Biochemist: The target is a HIT domain-containing protein: MPEHCPFCASNWTNLDIVERHDSNPETLIIRPLNPVVEGHVLVICKPHTADAAADASVAQHLMYLAARYVARHQLQANIITSVGPDATQTVFHTHLHVVPRRPGDGLPLPWTGQKKAGEDK

The starting nanobody, numbered sequentially, is: QVQLQESGGGLEQPGGSLRLSCATSGVISSFDLVGWYRQAPGKQRELVATFGSGGMTYYADFVEGRFTISRDNAKNTVYLQMNGLRPEDTAVYYCHALKLLNSIFIHDRYWGQGTQVTVSS

This is the structural model for those sequences.
Amino acid sequence: MPEHCPFCASNWTNLDIVERHDSNPETLIIRPLNPVVEGHVLVICKPHTADAAADASVAQHLMYLAARYVARHQLQANIITSVGPDATQTVFHTHLHVVPRRPGDGLPLPWTGQKKAGEDK
Amino acid sequence: QVQLQESGGGLEQPGGSLRLSCATSGVISSFDLVGWYRQAPGKQRELVATFGSGGMTYYADFVEGRFTISRDNAKNTVYLQMNGLRPEDTAVYYCHALKLLNSIFIHDRYWGQGTQVTVSS
Repeated sequence: MPEHCPFCASNWTNLDIVERHDSNPETLIIRPLNPVVEGHVLVICKPHTADAAADASVAQHLMYLAARYVARHQLQANIITSVGPDATQTVFHTHLHVVPRRPGDGLPLPWTGQKKAGEDK
Repeated sequence: QVQLQESGGGLEQPGGSLRLSCATSGVISSFDLVGWYRQAPGKQRELVATFGSGGMTYYADFVEGRFTISRDNAKNTVYLQMNGLRPEDTAVYYCHALKLLNSIFIHDRYWGQGTQVTVSS
């Protein structure tokens, strides 16, 4: 268990836990430290896998819980996971973002409002 | 405006070693990613190694344990220790830093000017 992994079980006491699911694998829904919007949550689970491509069964389980969260809270939301540093992943423990959306919120998507390659600061 | 300056490149024999340095004008621990990319002639720029959140490290598969990324926060410098050099490692090596906005959106991306590493065949 990497001691520097913020989403590993040894660090769960430091997380802002919204929901705890005693599923297999055990899964948390947490508030991120710097949310992009009110209601932004992360879905993580106990096994340490680097990203969604590393273990498809982990990715499947996290998406299942993310989708159920969206349904229970009657959200319109993006569910996003980044695979690798080129996709801007910075925590190398698989996690899914649930980002609630509202009309006019101004949040960009990979295909809207972004600069062309080479124009990024 | 953050500036990145690489040094330590050069000509080496197969099996040899080089240590690259990247001095940053910003606080190195403030970046969400900070590390190294490389670009060989006729190829696309590719990730070599980077630090992410919590000081976690990420290495491309081709590194195969030969390279080690490290940093000195007091000197705002990141290093790449390159051992077991091969002709295929010949490339321009670039320092790269990324700052995210709200853990999802790119706020700023910075590149150094690059340092040439050449491994004789």

Structural biologist: All structures and binding outcomes here are computed predictions, not measurements.

Biochemist: Would I regret ordering S53->T/Y110->N?

Structural biologist: Probably; predicted binding gets far worse. The binder's S53, in CDR2, hydrogen-bonds to target T90 and touches V91, while Y110, in CDR3, has no steady contact. The candidate has no reliable placement on the target, and neither change can be blamed alone.

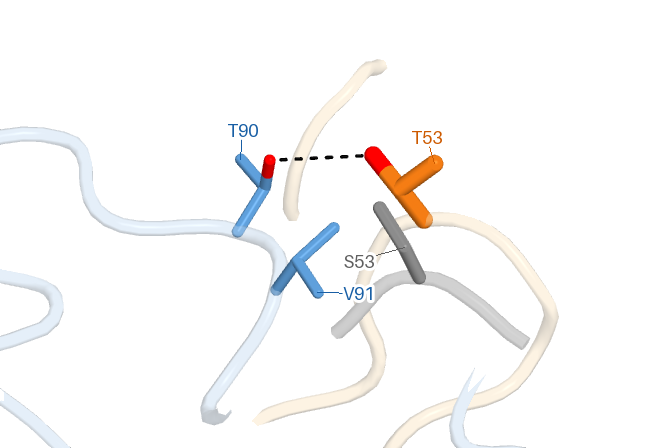
S53->T beside target T90 and V91, with the old side chain gray, the new one orange and target residues blue. The close-ups each come from a single predicted structure, whose polar contacts are dashed; only those that persist from model to model count as bonds in the text.

Biochemist: Assume L98->W/F105->M were introduced. Is binding predicted to drop?

Structural biologist: Yes, sharply, leaving no dependable pose. In CDR3, L98 rests on target T88, and F105 on target V36, L107 and P108. Tryptophan may crowd its spot, or flexible methionine may replace a flat ring poorly.

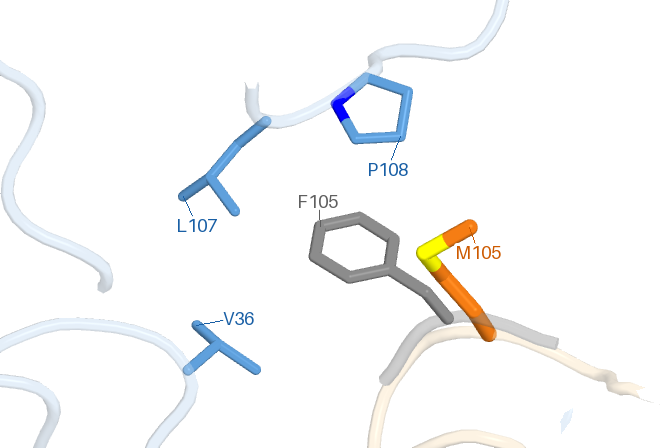
F105->M with target V36, L107 and P108.

Biochemist: Where does I104->P/R109->P stand relative to the parent sequence?

Structural biologist: Far behind in predicted binding, with its docking uncertain. I104 lies against target V36 and H97, and R109 forms a salt bridge with target D120. The prolines remove that charge and restrict the backbone, possibly distorting CDR3.

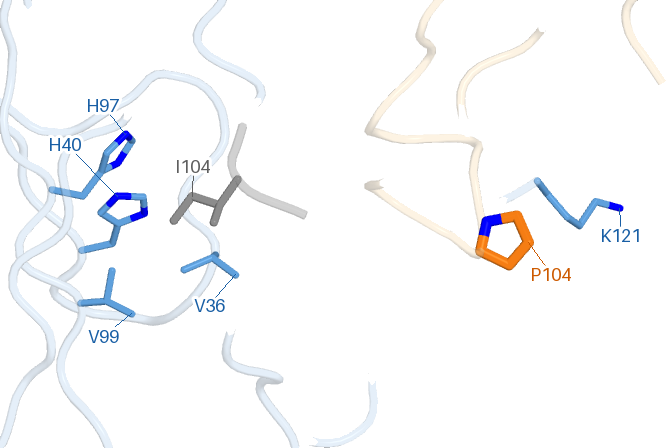
I104->P, laid onto the parent sequence's pose, near target V36, H40 and H97.

Biochemist: Does M56->Y/F105->Y improve recognition of the target?

Structural biologist: No, predicted recognition worsens greatly, and no convincing complex emerges. M56, in CDR2, nestles against target C5 and F92. Tyrosine is stiffer and bulkier there, and at 105 it brings a hydroxyl to a nonpolar patch. Either could be costly.

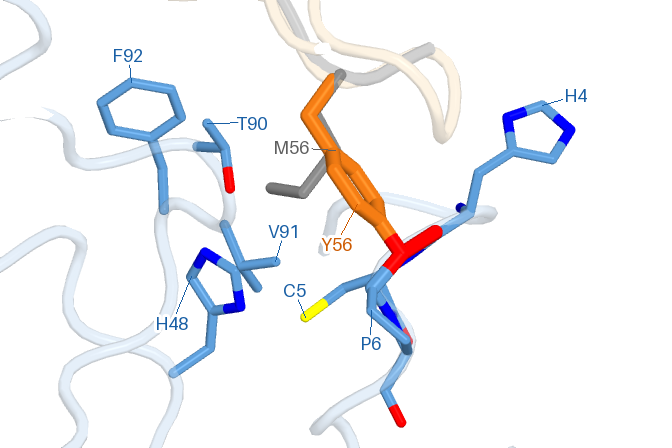
M56->Y near target C5, V91 and F92.

Biochemist: Does L100->Q favor or disfavor binding?

Structural biologist: It favors predicted binding and becomes the parent sequence. L100, in CDR3, only grazes target T88 and T90. Glutamine, with its polar amide, hydrogen-bonds to the T88 backbone and leans on T90. Elsewhere, binder M56, Y58 and F105 gain target V91, G84 and P110 respectively, while F105 leaves V36 and S53 loses a hydrogen bond to T90. The benefit may therefore involve a wider resettling.

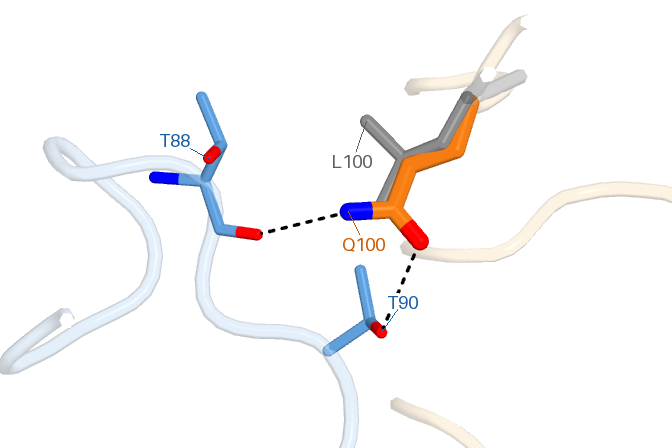
L100->Q with target T88 and T90.

Biochemist: Does L98->Y/I104->F enhance binding?

Structural biologist: No, it greatly reduces predicted binding, and the pose becomes unreliable. Aromatic rings replace aliphatic CDR3 side chains that sit on target T88 and H97, and one or both may be too large.

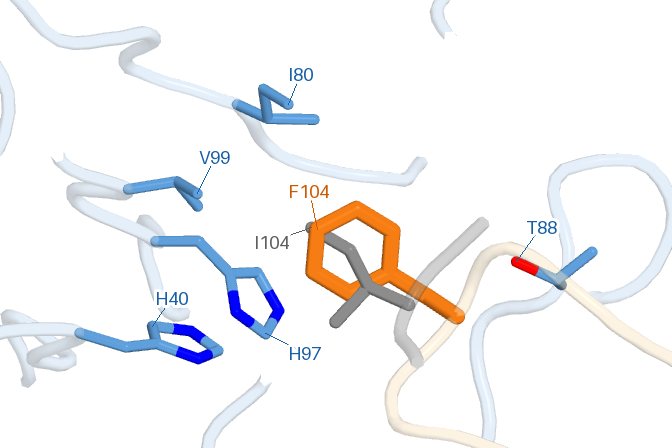
I104->F among target H40, I80, T88, H97 and V99.

Biochemist: Is G52->V/Y58->D an order I'd regret?

Structural biologist: Probably; predicted binding falls steeply, with no trustworthy pose. In CDR2, G52 skims target T90 and F92, perhaps leaving no room for valine. Y58 covers target G84, P85 and F92, a largely nonpolar surface that a short, charged aspartate should suit badly.

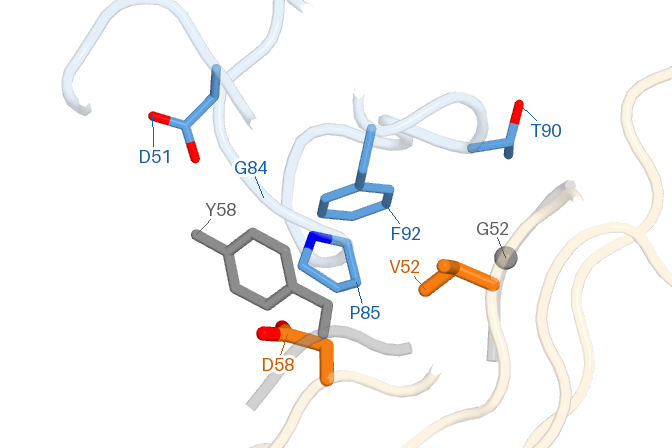
G52->V/Y58->D with target D51, G84, P85, T90 and F92.

Biochemist: With F51->W/I104->L, is binding predicted to drop?

Structural biologist: Yes, though less drastically. F51, in CDR2, brushes target F92, whereas tryptophan makes no lasting contact. L104 keeps target H97 and adds V36 and I80. Those extra contacts don't explain the decline; tryptophan might disturb the binder's own packing.

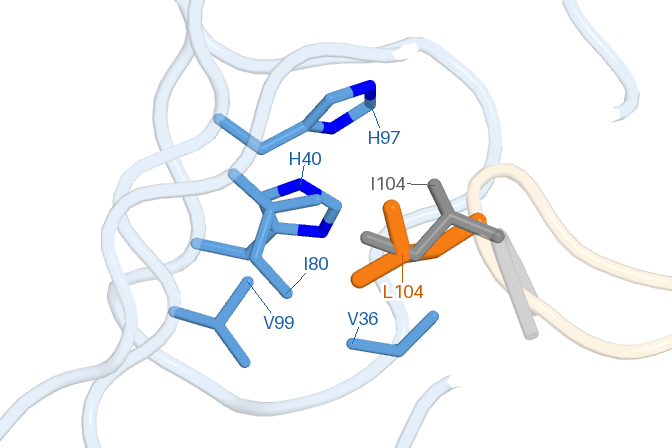
I104->L among target V36, H40, I80, H97 and V99.

Biochemist: How does L33->I compare with the parent sequence?

Structural biologist: It is predicted to trail far behind, without a credible pose. L33, in CDR1, sits against target P85 and T90. Isoleucine is equally hydrophobic but branches nearer the backbone, which suggests that shape matters here.

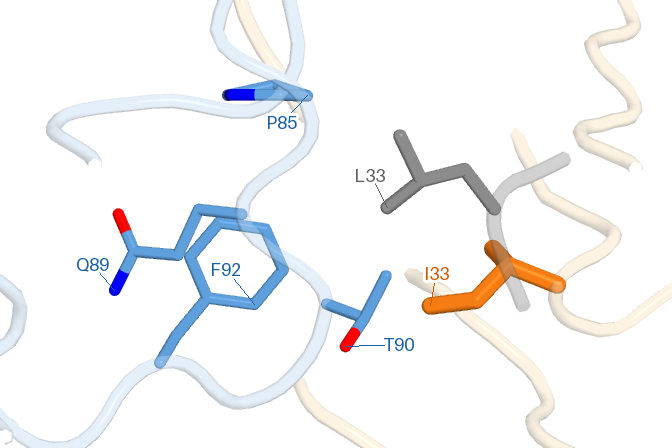
L33->I with target P85, Q89, T90 and F92.

Biochemist: Does F51->V/L98->N confer better recognition?

Structural biologist: No, predicted recognition is much poorer, and the binder's position is unresolved. Asparagine gives up leucine's nonpolar contact with target T88. Valine shrinks a residue that hardly meets target F92 but may support CDR2.

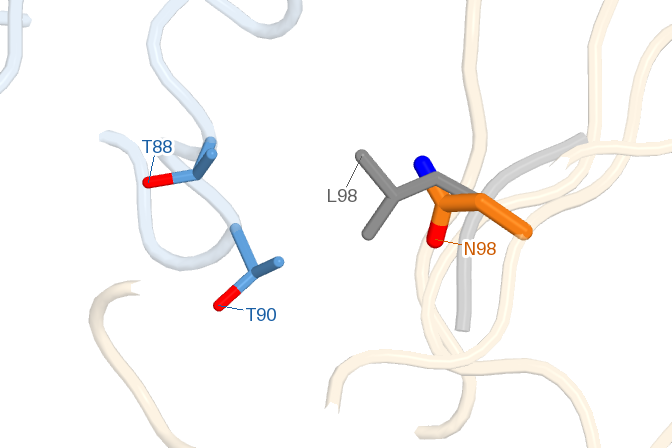
L98->N with target T88 and T90.

Biochemist: Which way does S53->G/I106->L move binding?

Structural biologist: It favors predicted binding, so both changes enter the parent sequence. G53 keeps the backbone-to-backbone hydrogen bond with target T90 but loses serine's other contacts with T90 and V91. In CDR3, I106 touches target P108, while L106 has no steady partner. Binder S103 gains a hydrogen bond to the backbone of target N34, so the loops may settle better. Neither change earns the credit alone.

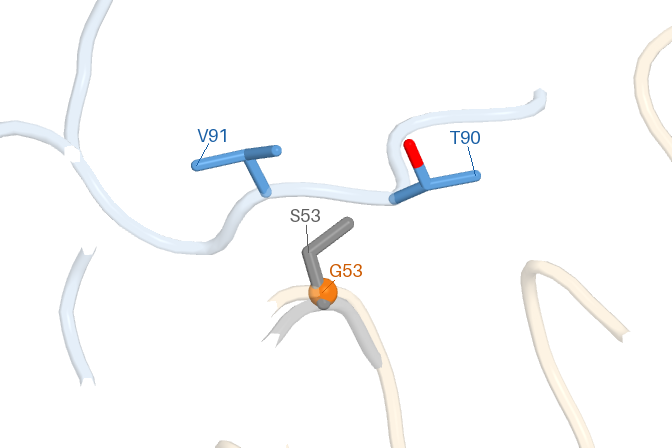
S53->G with target T90 and V91.

Biochemist: Does D32->H/L98->N strengthen binding?

Structural biologist: No, predicted binding is far weaker, and no firm pose remains. D32, in CDR1, lies against target T90, where histidine may be too bulky. Asparagine again replaces the leucine on target T88. That casts suspicion on changing L98, though always alongside another change.

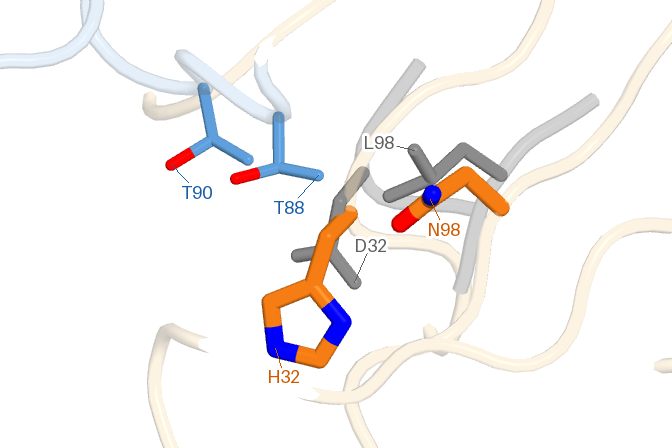
D32->H/L98->N with target T88 and T90.

Biochemist: Would I regret ordering G53->V/Q100->L?

Structural biologist: No, predicted binding improves, and this becomes the parent sequence. V53 retains the backbone bond to target T90 and adds nonpolar packing on T90 and V91. The restored L100 touches T90 but gives up the bond to T88. Valine's packing plausibly outweighs that loss, although the changes aren't separated.

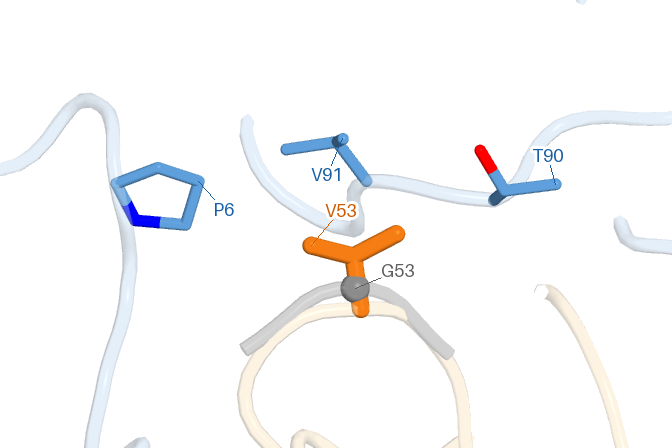
G53->V with target P6, T90 and V91.

Biochemist: Suppose D32->N goes in. Does predicted binding drop?

Structural biologist: No, it stays about level, and the parent sequence keeps D32. Asparagine is similar in size and rests on target T90 just as aspartate does, so the negative charge seems dispensable.

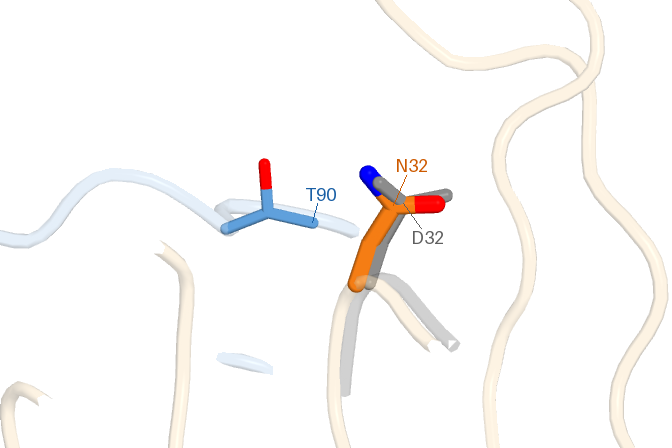
D32->N with target T90.

Biochemist: Where does L100->Y stand against the parent sequence?

Structural biologist: Far behind in predicted binding. Tyrosine keeps target T90, packs against T88 and hydrogen-bonds to its backbone, as glutamine did, so that bond is no guarantee. Meanwhile binder I104 loses target H40, and F105 trades target L109 for I80. The large ring may push CDR3 out of place.

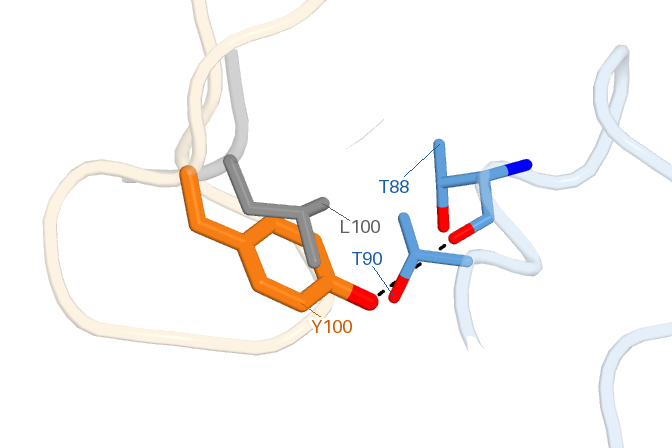
L100->Y with target T88 and T90.

Biochemist: Which design comes out best?

Structural biologist: The one carrying S53->V/I106->L relative to the start. It has a confidently modelled interface and far better predicted binding: QVQLQESGGGLEQPGGSLRLSCATSGVISSFDLVGWYRQAPGKQRELVATFGVGGMTYYADFVEGRFTISRDNAKNTVYLQMNGLRPEDTAVYYCHALKLLNSIFLHDRYWGQGTQVTVSS

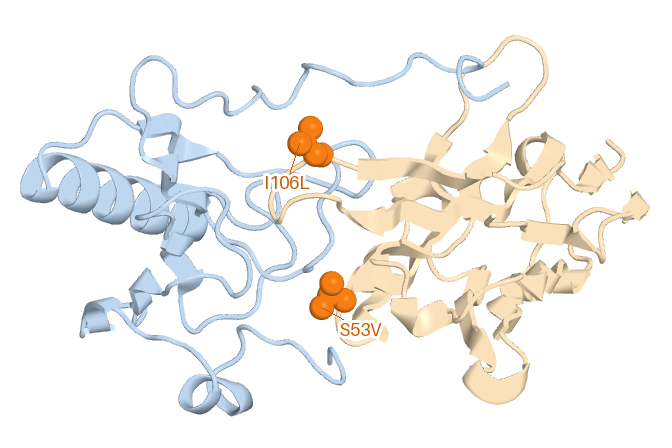
The final complex, with the target pale blue, the binder pale orange and side chains that differ from the start as orange spheres.

Biochemist: What does this target want from a binder?

Structural biologist: The predictions favor a closely fitted, mostly nonpolar grip on the target loop from G84 to F92. That means leucine at binder 33, methionine at 56, tyrosine at 58 and leucine at 98, with Y37 hydrogen-bonding to target D86. Position 53 keeps its backbone bond to target T90, and valine adds packing. Position 32 takes aspartate or asparagine, and 100 takes leucine or glutamine.

In CDR3, they favor I104 against target V36, H40 and H97, F105 on target P108 to P110, and S103 bonding to target N34. L106 also reaches P108 in the final model.

They disfavor isoleucine at 33 and tyrosine at 100. On the weaker evidence of paired changes, they also argue against aromatics at 98 or 104, asparagine at 98, prolines at 104 and 109, and replacing F51, G52, M56, Y58 or F105.